# Mutation notebook: a minibinder for the PadR family transcriptional regulator of *Faecalibacterium prausnitzii*

Target, PadR family transcriptional regulator: MGVSENLKRGVTEIVLLALLSQQDMYGYEMAQAMRERSHEKFTLLETSMYPTLYRLQDNGYISAREELVGKRRKRTYYHLEPAGRAYFQKIFAEYMTVQQGVQEILTSCQEEVTDIEP

Starting binder, 82 residues: FLARQRKLFRAAKRTFGGRLSREKMREREREFEEILRDYEEDEDEEDGEEEREFDYADRFYRLLYENFGGDSADLIEALLNQ

Every structure and every effect on binding below is computed from models and their interface scores; nothing here has been measured at the bench.

## 1. R52E, A57K, Y65E

Once R52E, A57K and Y65E are in the sequence, predicted affinity will be lower than the starting design's. All three residues sit on binder helix 3. E52 still touches target R73, as R52 does. K57 gains a salt bridge with target E46, where A57 makes only marginal contact. Y65 rests against target Y54, R55 and D58 and hydrogen-bonds to D58; E65 keeps only the Y54 contact. The likeliest cost is that lost hydrogen bond, with an acid now placed near an acidic target residue. The starting design remains the best design so far.

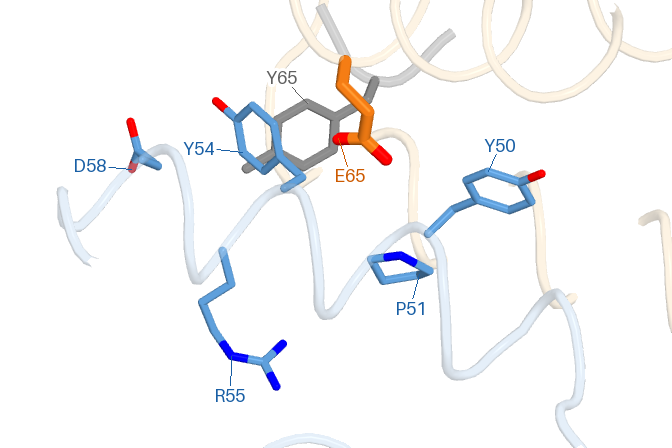
Close-up of Y65E, with the old side chain in gray, the new one in orange and target residues Y50, P51, Y54, R55 and D58 in blue. These views use one predicted model apiece and draw its polar contacts as dashes; the discussion ignores those that don't recur across predictions.

## 2. D44Y, R62M, Y65A

Log entry, variant D44Y + R62M + Y65A: binder likely looser than the best design so far. In the loop before helix 3, D44 makes a backbone hydrogen bond to target R73; Y44 loses it but lies against V69, G70 and R73. On helix 3, R62 hydrogen-bonds to target Q57 and Y78, and M62 touches only Y54 and Y78. A65 keeps contact with target Y54 but loses R55 and D58. The probable reason is that polar bonds give way to nonpolar contact at 62 and 65. None of the three mutations is kept.

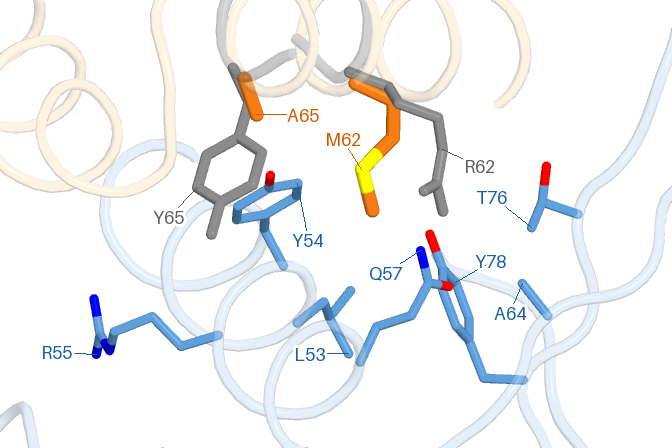
Close-up of R62M and Y65A with target residues L53, Y54, R55, Q57, A64, T76 and Y78.

## 3. E41H, R52E, A57R

Consider E41H, R52E and A57R together. Relative to the best design so far, the predicted affinity of this binder for the target is lowered. E41, on helix 2, forms a salt bridge with target R72; H41 still touches R72 but no longer pairs with it. E52 holds the same R73 contact as R52, and R57 gains a salt bridge with target E46. Elsewhere, D42 loses its salt bridge with target R73. Weaker charge pairing with the target's arginines plausibly outweighs the new bond at 57. The best design so far does not change.

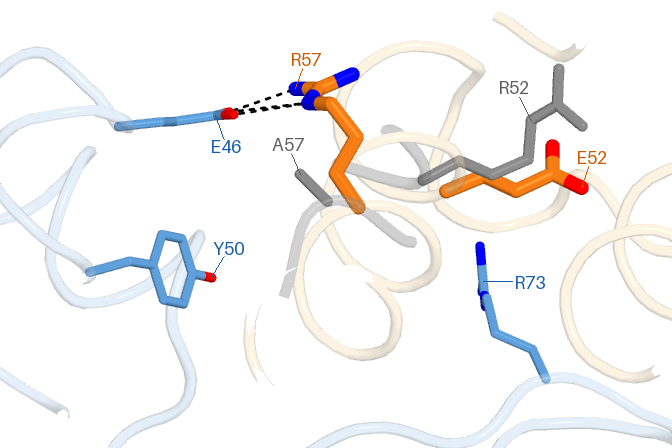
Close-up of A57R and R52E with target residues E46, Y50 and R73.

## 4. E41Q, E50G, R62K

The E41Q, E50G, R62K mutant should, by prediction, bind the target less avidly than the best design so far. Q41 is neutral and makes only slight contact with target R72, in place of E41's salt bridge. On helix 3, E50 lies against target Y28 and pairs with R35; G50 has no side chain and loses both. K62 keeps the backbone hydrogen bond and the contact to target Y54, but not R62's bonds to Q57 and Y78. So a positive charge alone does not replace arginine there, and those missing bonds may explain part of the drop. All three mutations are dropped.

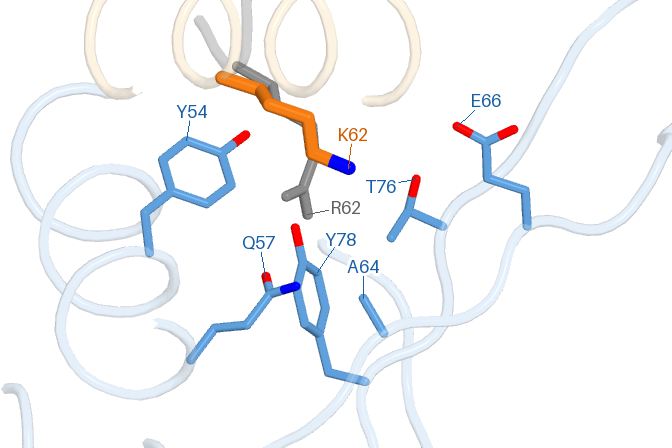
Close-up of R62K with target residues Y54, Q57, A64, E66, T76 and Y78.

## 5. D58N, Y65L, I76W

It is D58N, Y65L and I76W whose consequences are reported here: predicted binding worsens. D58, in the middle of helix 3, touches target Y50 and hydrogen-bonds to Y54 and Y78. N58 keeps Y50 and Y78 and adds T76, but loses both its side-chain and backbone bonds to Y54. L65 lies against target Y50 and Y54 without Y65's hydrogen bond to D58. On helix 4, W76 only grazes P51. The lost polar bonds at 58 and 65 are the likelier cause, though the two cannot be separated. The best design so far stands.

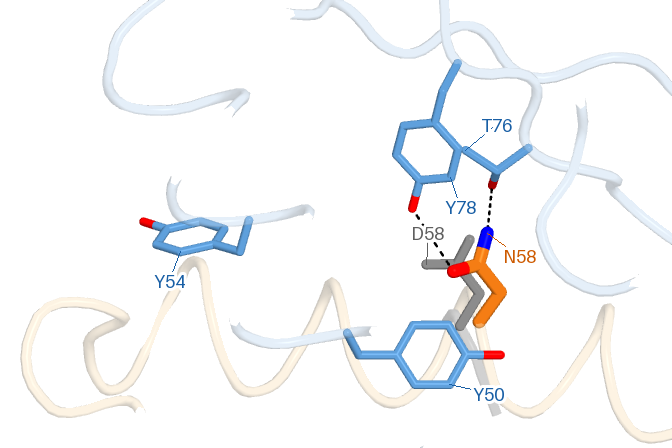
Close-up of D58N with target residues Y50, Y54, T76 and Y78.

## 6. E50N, D58M, I76H

Per the model, E50N, D58M and I76H together probably impair recognition of the target. N50 still touches target Y28 but gives up the salt bridge with R35. M58 reaches target Y50 and Y78, yet all of D58's hydrogen bonds are gone. H76 gains contact with target P51. The whole binder also shifts on the target, and F54 loses its contact with Y50. Putting a nonpolar side chain where an acid bonds to two tyrosines is a reasonable explanation, but the shift blurs it. None of these mutations carries forward.

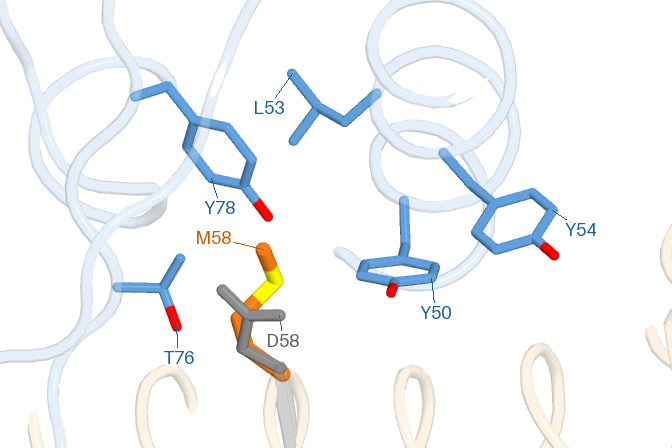
Close-up of D58M with target residues Y50, L53, Y54, T76 and Y78.

## 7. F54Y, G70L, L75D

Once F54Y, G70L and L75D are in the sequence, predicted affinity will be higher than that of the best design so far. F54, on helix 3, is buried among target G27, Y28, A31, E46, M49 and Y50, and Y54 keeps every one of those contacts. L70, in the loop before helix 4, just reaches target P51; D75 touches nothing. Nearby, binder D71 gains a backbone hydrogen bond to target R55, A73 meets S48, and D74 forms a salt bridge with R9. These new contacts may account for the gain, but no single mutation can be credited. All three are kept, giving a new best design so far.

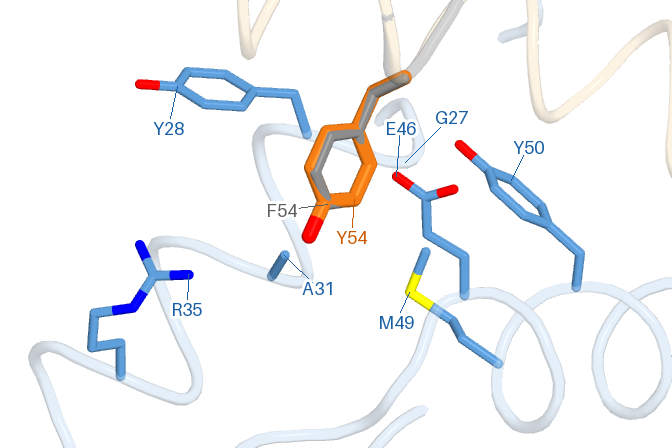
Close-up of F54Y with target residues G27, Y28, A31, R35, E46, M49 and Y50.

## 8. R52H, D58L

Log entry, variant R52H + D58L: binder likely much looser than the best design so far. Before the change, R52 touches target R73, and D58 hydrogen-bonds to target Y54 and Y78. Afterwards the model settles on no reliable arrangement of the two chains, so no new contacts can be read. Leucine cannot make D58's side-chain hydrogen bonds, which may contribute, but the share due to R52H is unknown. The best design so far keeps R52 and D58.

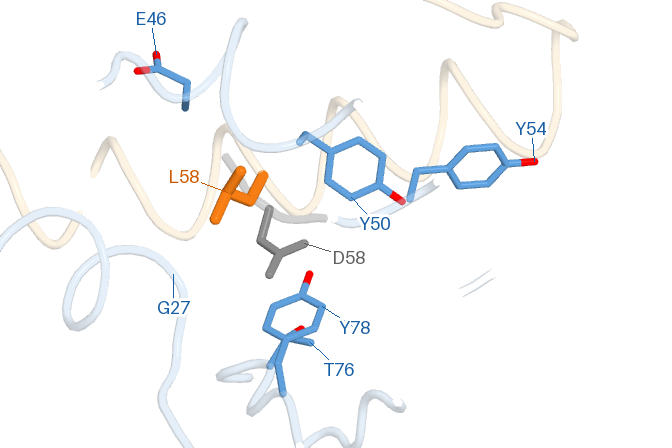
Close-up of D58L with target residues G27, E46, Y50, Y54, T76 and Y78.

## 9. E51D, Y61R

Consider E51D with Y61R. Relative to the best design so far, the predicted affinity of this binder for the target is strongly lowered. D51, near the start of helix 3, keeps E51's hydrogen bond to target Y26 and its contact with Y28, and adds a salt bridge with R75. Y61, further along the helix, lies against target T47, Y50 and Y54; R61 pairs with E46 but retains only Y50. Losing aromatic surface at 61 is the more likely problem, since D51's contacts look no poorer. Both mutations are discarded.

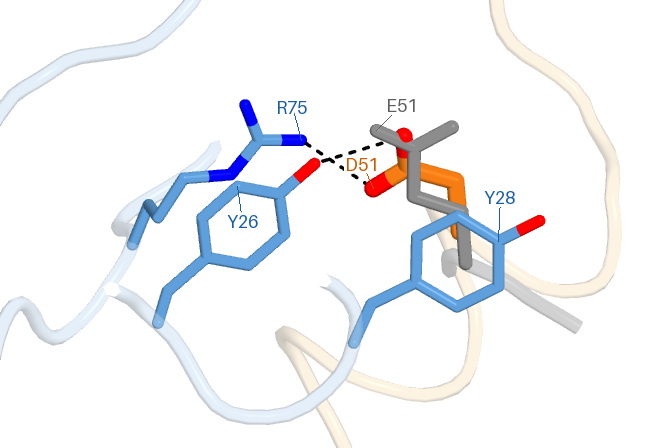
Close-up of E51D with target residues Y26, Y28 and R75.

## 10. D55S, L70F

The D55S, L70F mutant should, by prediction, bind the target far less avidly than the best design so far. D55, on helix 3, forms salt bridges with target R73 and R75. S55 is neutral and still touches R73, but both salt bridges disappear. F70 loses the marginal contact L70 has with target P51. The missing negative charge between two arginines is the probable main cause, though L70F is not tested apart from it. D55 and L70 remain in the best design so far.

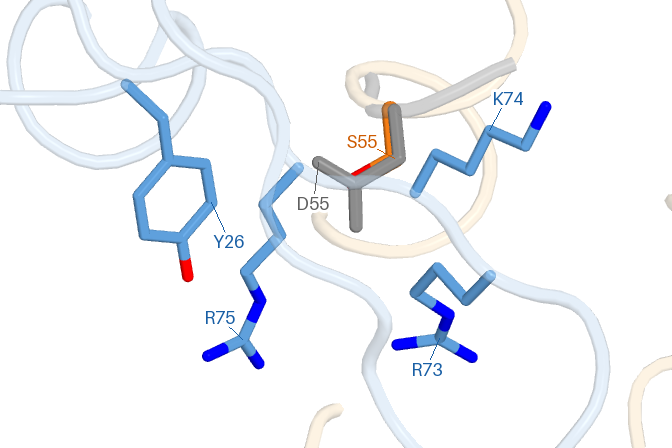
Close-up of D55S with target residues Y26, R73, K74 and R75.

## 11. A11N, E43D, E50K

It is A11N, E43D and E50K whose consequences are reported here: predicted binding improves. N11, on helix 1, and D43, in the loop before helix 3, make no target contact, just like the residues they replace. K50 keeps E50's contact with target Y28 but loses the salt bridge with R35. Binder E77 newly touches target T47. The contacts do not really explain the gain, since the clearest change is a lost salt bridge. The three mutations join the best design so far.

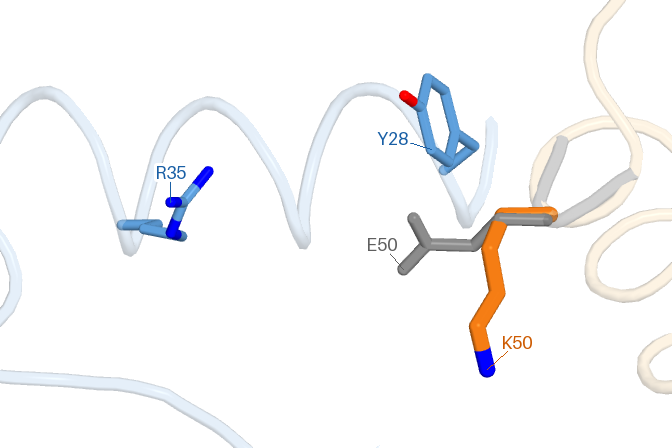
Close-up of E50K with target residues Y28 and R35.

## 12. E41Q, R62I, D71E

Per the model, E41Q, R62I and D71E together probably impair recognition of the target severely. Q41 hydrogen-bonds to target R72 but cannot form E41's salt bridge. I62 keeps the backbone bond and the contact to target Y54, while R62's bonds to Q57 and Y78 vanish. E71 loses the backbone hydrogen bond that D71 makes to target R55. Polar and charged links fail at three places at once, a plausible cause that cannot be divided among them. The best design so far is unaltered.

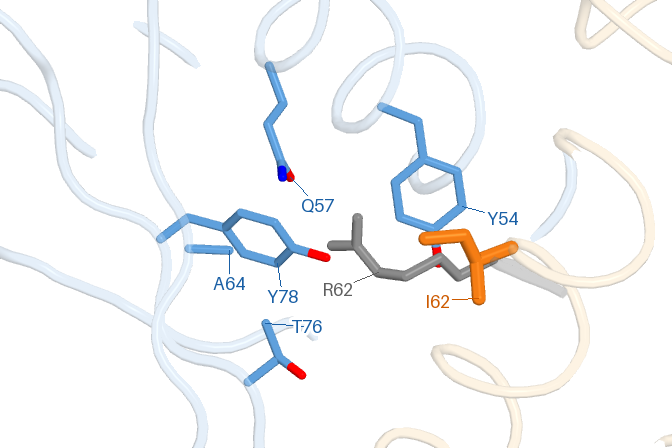
Close-up of R62I with target residues Y54, Q57, A64, T76 and Y78.

## 13. E46D, A57M

Once E46D and A57M are in the sequence, predicted affinity will be about the same as before. Binder residue 46 is in the loop before helix 3 and touches nothing on the target as either acid. M57 makes firm contact with target E46, where A57 has only slight contacts. Binder Y61 also gains that glutamate, while binder Y54 loses it. This near-even exchange fits a flat result. Neither mutation is adopted.

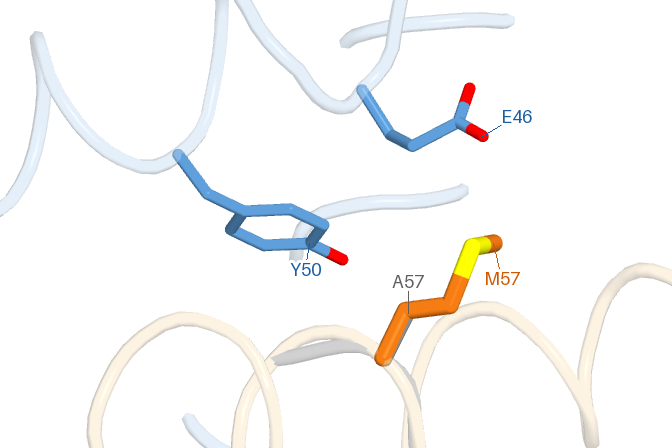
Close-up of A57M, in the mutant with E46D, with target residues E46 and Y50.

## 14. L36V, A57M

Log entry, variant L36V + A57M: binder likely tighter than the best design so far. Residue 36, on helix 2, is away from the target as leucine or valine. M57 again lies against target E46, and binder Y61 gains contact there too, this time without a loss at Y54. The extra contact around E46 may help, but A57M beside E46D brings no gain, so the credit stays open. Both mutations enter the best design so far.

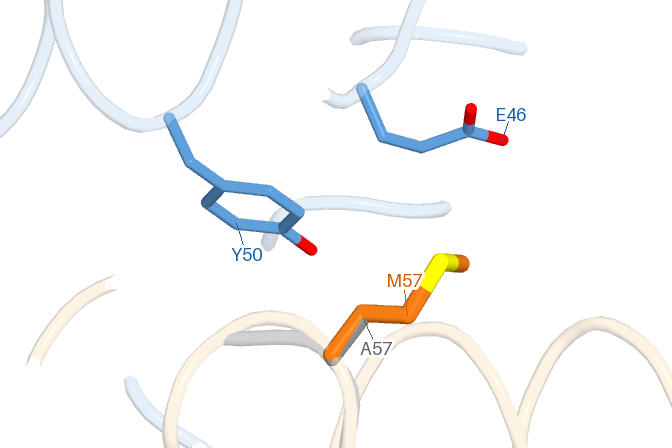
Close-up of A57M, in the mutant with L36V, with target residues E46 and Y50.

## 15. M57A, L63F, D75E

Consider M57A, L63F and D75E. Relative to the best design so far, the predicted affinity of this binder for the target is neither raised nor lowered appreciably. A57 returns to marginal contact with target E46, Y50 and Y54. F63 and E75 stay clear of the target, as L63 and D75 do. Binder E41 and Y61 also lose contacts, with R72 and E46 respectively. The contacts alone would suggest a loss, so they do not explain the even result. The best design so far retains M57, L63 and D75.

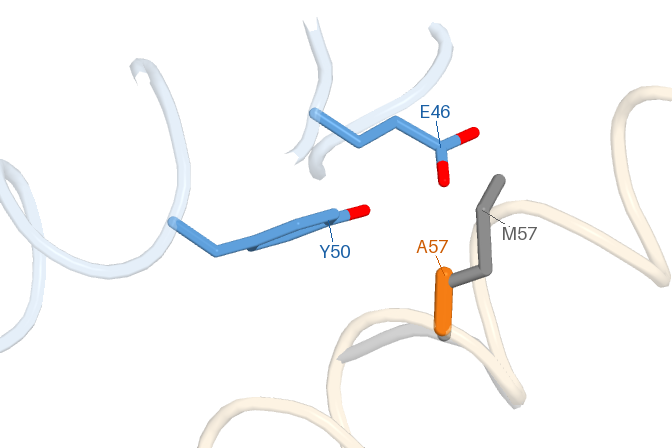
Close-up of M57A with target residues E46 and Y50.

## 16. Y61E, Y65L, L70W

The Y61E, Y65L, L70W mutant should, by prediction, bind the target far less avidly than the best design so far. Y61 touches target E46, T47, Y50 and Y54; E61 keeps Y50 alone. L65 meets target P51 and Y54 but lacks Y65's hydrogen bond to D58. W70 makes no contact. Loss of aromatic surface at 61 is a likely contributor, alongside the lost polar bond at 65. All three mutations are rejected.

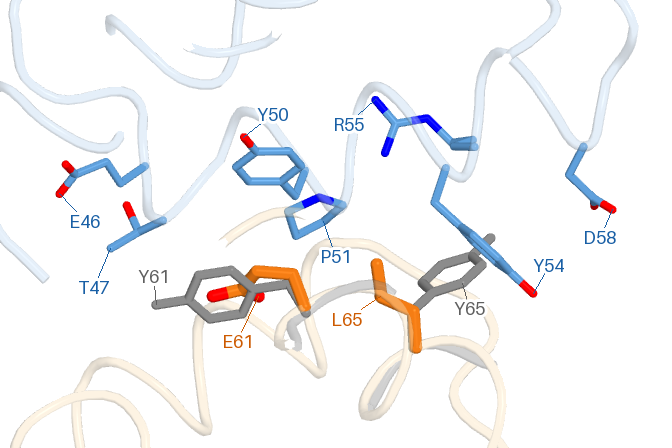
Close-up of Y65L and Y61E with target residues E46, T47, Y50, P51, Y54, R55 and D58.

## 17. D44E, K50F

It is D44E and K50F whose consequences are reported here: predicted binding holds at about the same level. D44 forms a salt bridge with target R73; E44 stays against R73 and makes a backbone hydrogen bond to it instead. F50 touches target Y28 just as K50 does. Both sites keep their partners, which fits the small effect. The best design so far keeps D44 and K50.

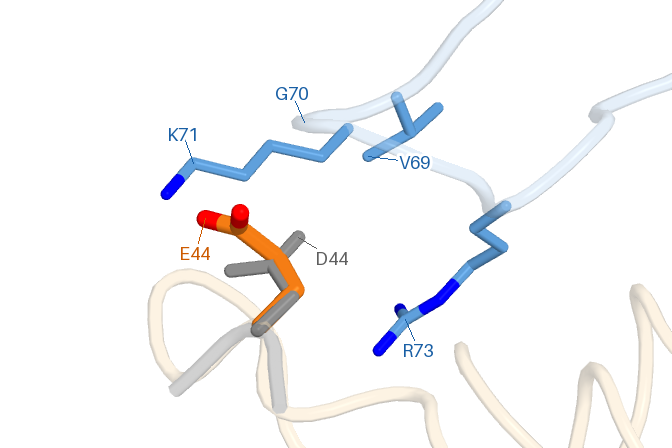
Close-up of D44E with target residues V69, G70, K71 and R73.

## 18. E51W, M57H, D74E

Per the model, E51W, M57H and D74E together probably impair recognition of the target. W51 still touches target Y28, H57 meets E46 and Y50, and E74 keeps D74's salt bridge with R9. Elsewhere, D44 and D55 both lose their salt bridges with target R73, and K50 leaves Y28. The direct replacements look sound, so the weaker pairing with R73 is the likelier cause. None of the three is kept.

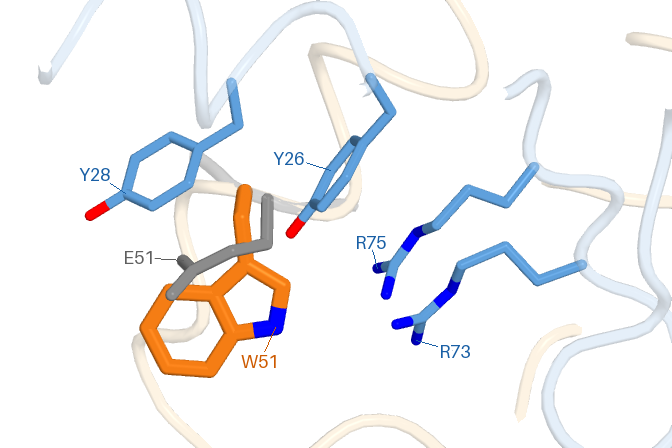
Close-up of E51W with target residues Y26, Y28, R73 and R75.

## The final design

The overall best is mutant 14, which carries A11N, L36V, E43D, E50K, F54Y, A57M, G70L and L75D. It is predicted to bind far better than the starting design.

Final binder: FLARQRKLFRNAKRTFGGRLSREKMREREREFEEIVRDYEEDDDEEDGEKEREYDYMDRFYRLLYENFGLDSADDIEALLNQ

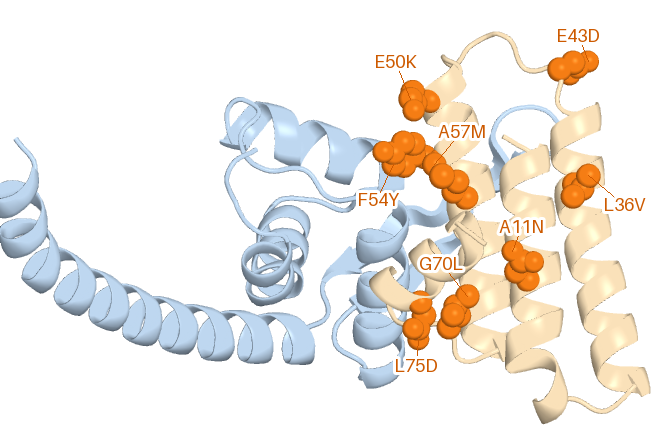
The whole final complex, with the target in pale blue, the binder in pale orange and the side chains that differ from the start as orange spheres.

## What this target wants from a binder

The predictions favor a third helix that combines aromatic and polar contacts, flanked by acids. Position 54 needs a large aromatic: phenylalanine and tyrosine both fill the pocket around target Y28, M49 and Y50. Tyrosine suits 61, beside target T47, Y50 and Y54; both charged replacements come in mutants predicted to be far weaker. Tyrosine also suits 65, where it can touch target Y54 and hydrogen-bond to D58.

Aspartate at 58 and arginine at 62 link the helix to target Y54, Q57 and Y78. Every replacement at either site belongs to a weaker predicted mutant, though always with other mutations, so their separate costs are unknown.

Target R72, R73 and R75 call for negative charge, supplied by E41, D42, D44, D47 and D55. Avoid neutral side chains at 41 and 55; at 44, glutamate appears tolerated. On helix 4, an acid at 74 can pair with target R9.

Other sites are more forgiving or less clear. Position 50 accepts lysine or phenylalanine against target Y28, and its salt bridge with R35 seems dispensable. Methionine at 57 is compatible with strong predicted binding, but alanine does about as well in one combination. Gains that arrive with residues far from the target, such as 11, 36 and 43, remain unexplained.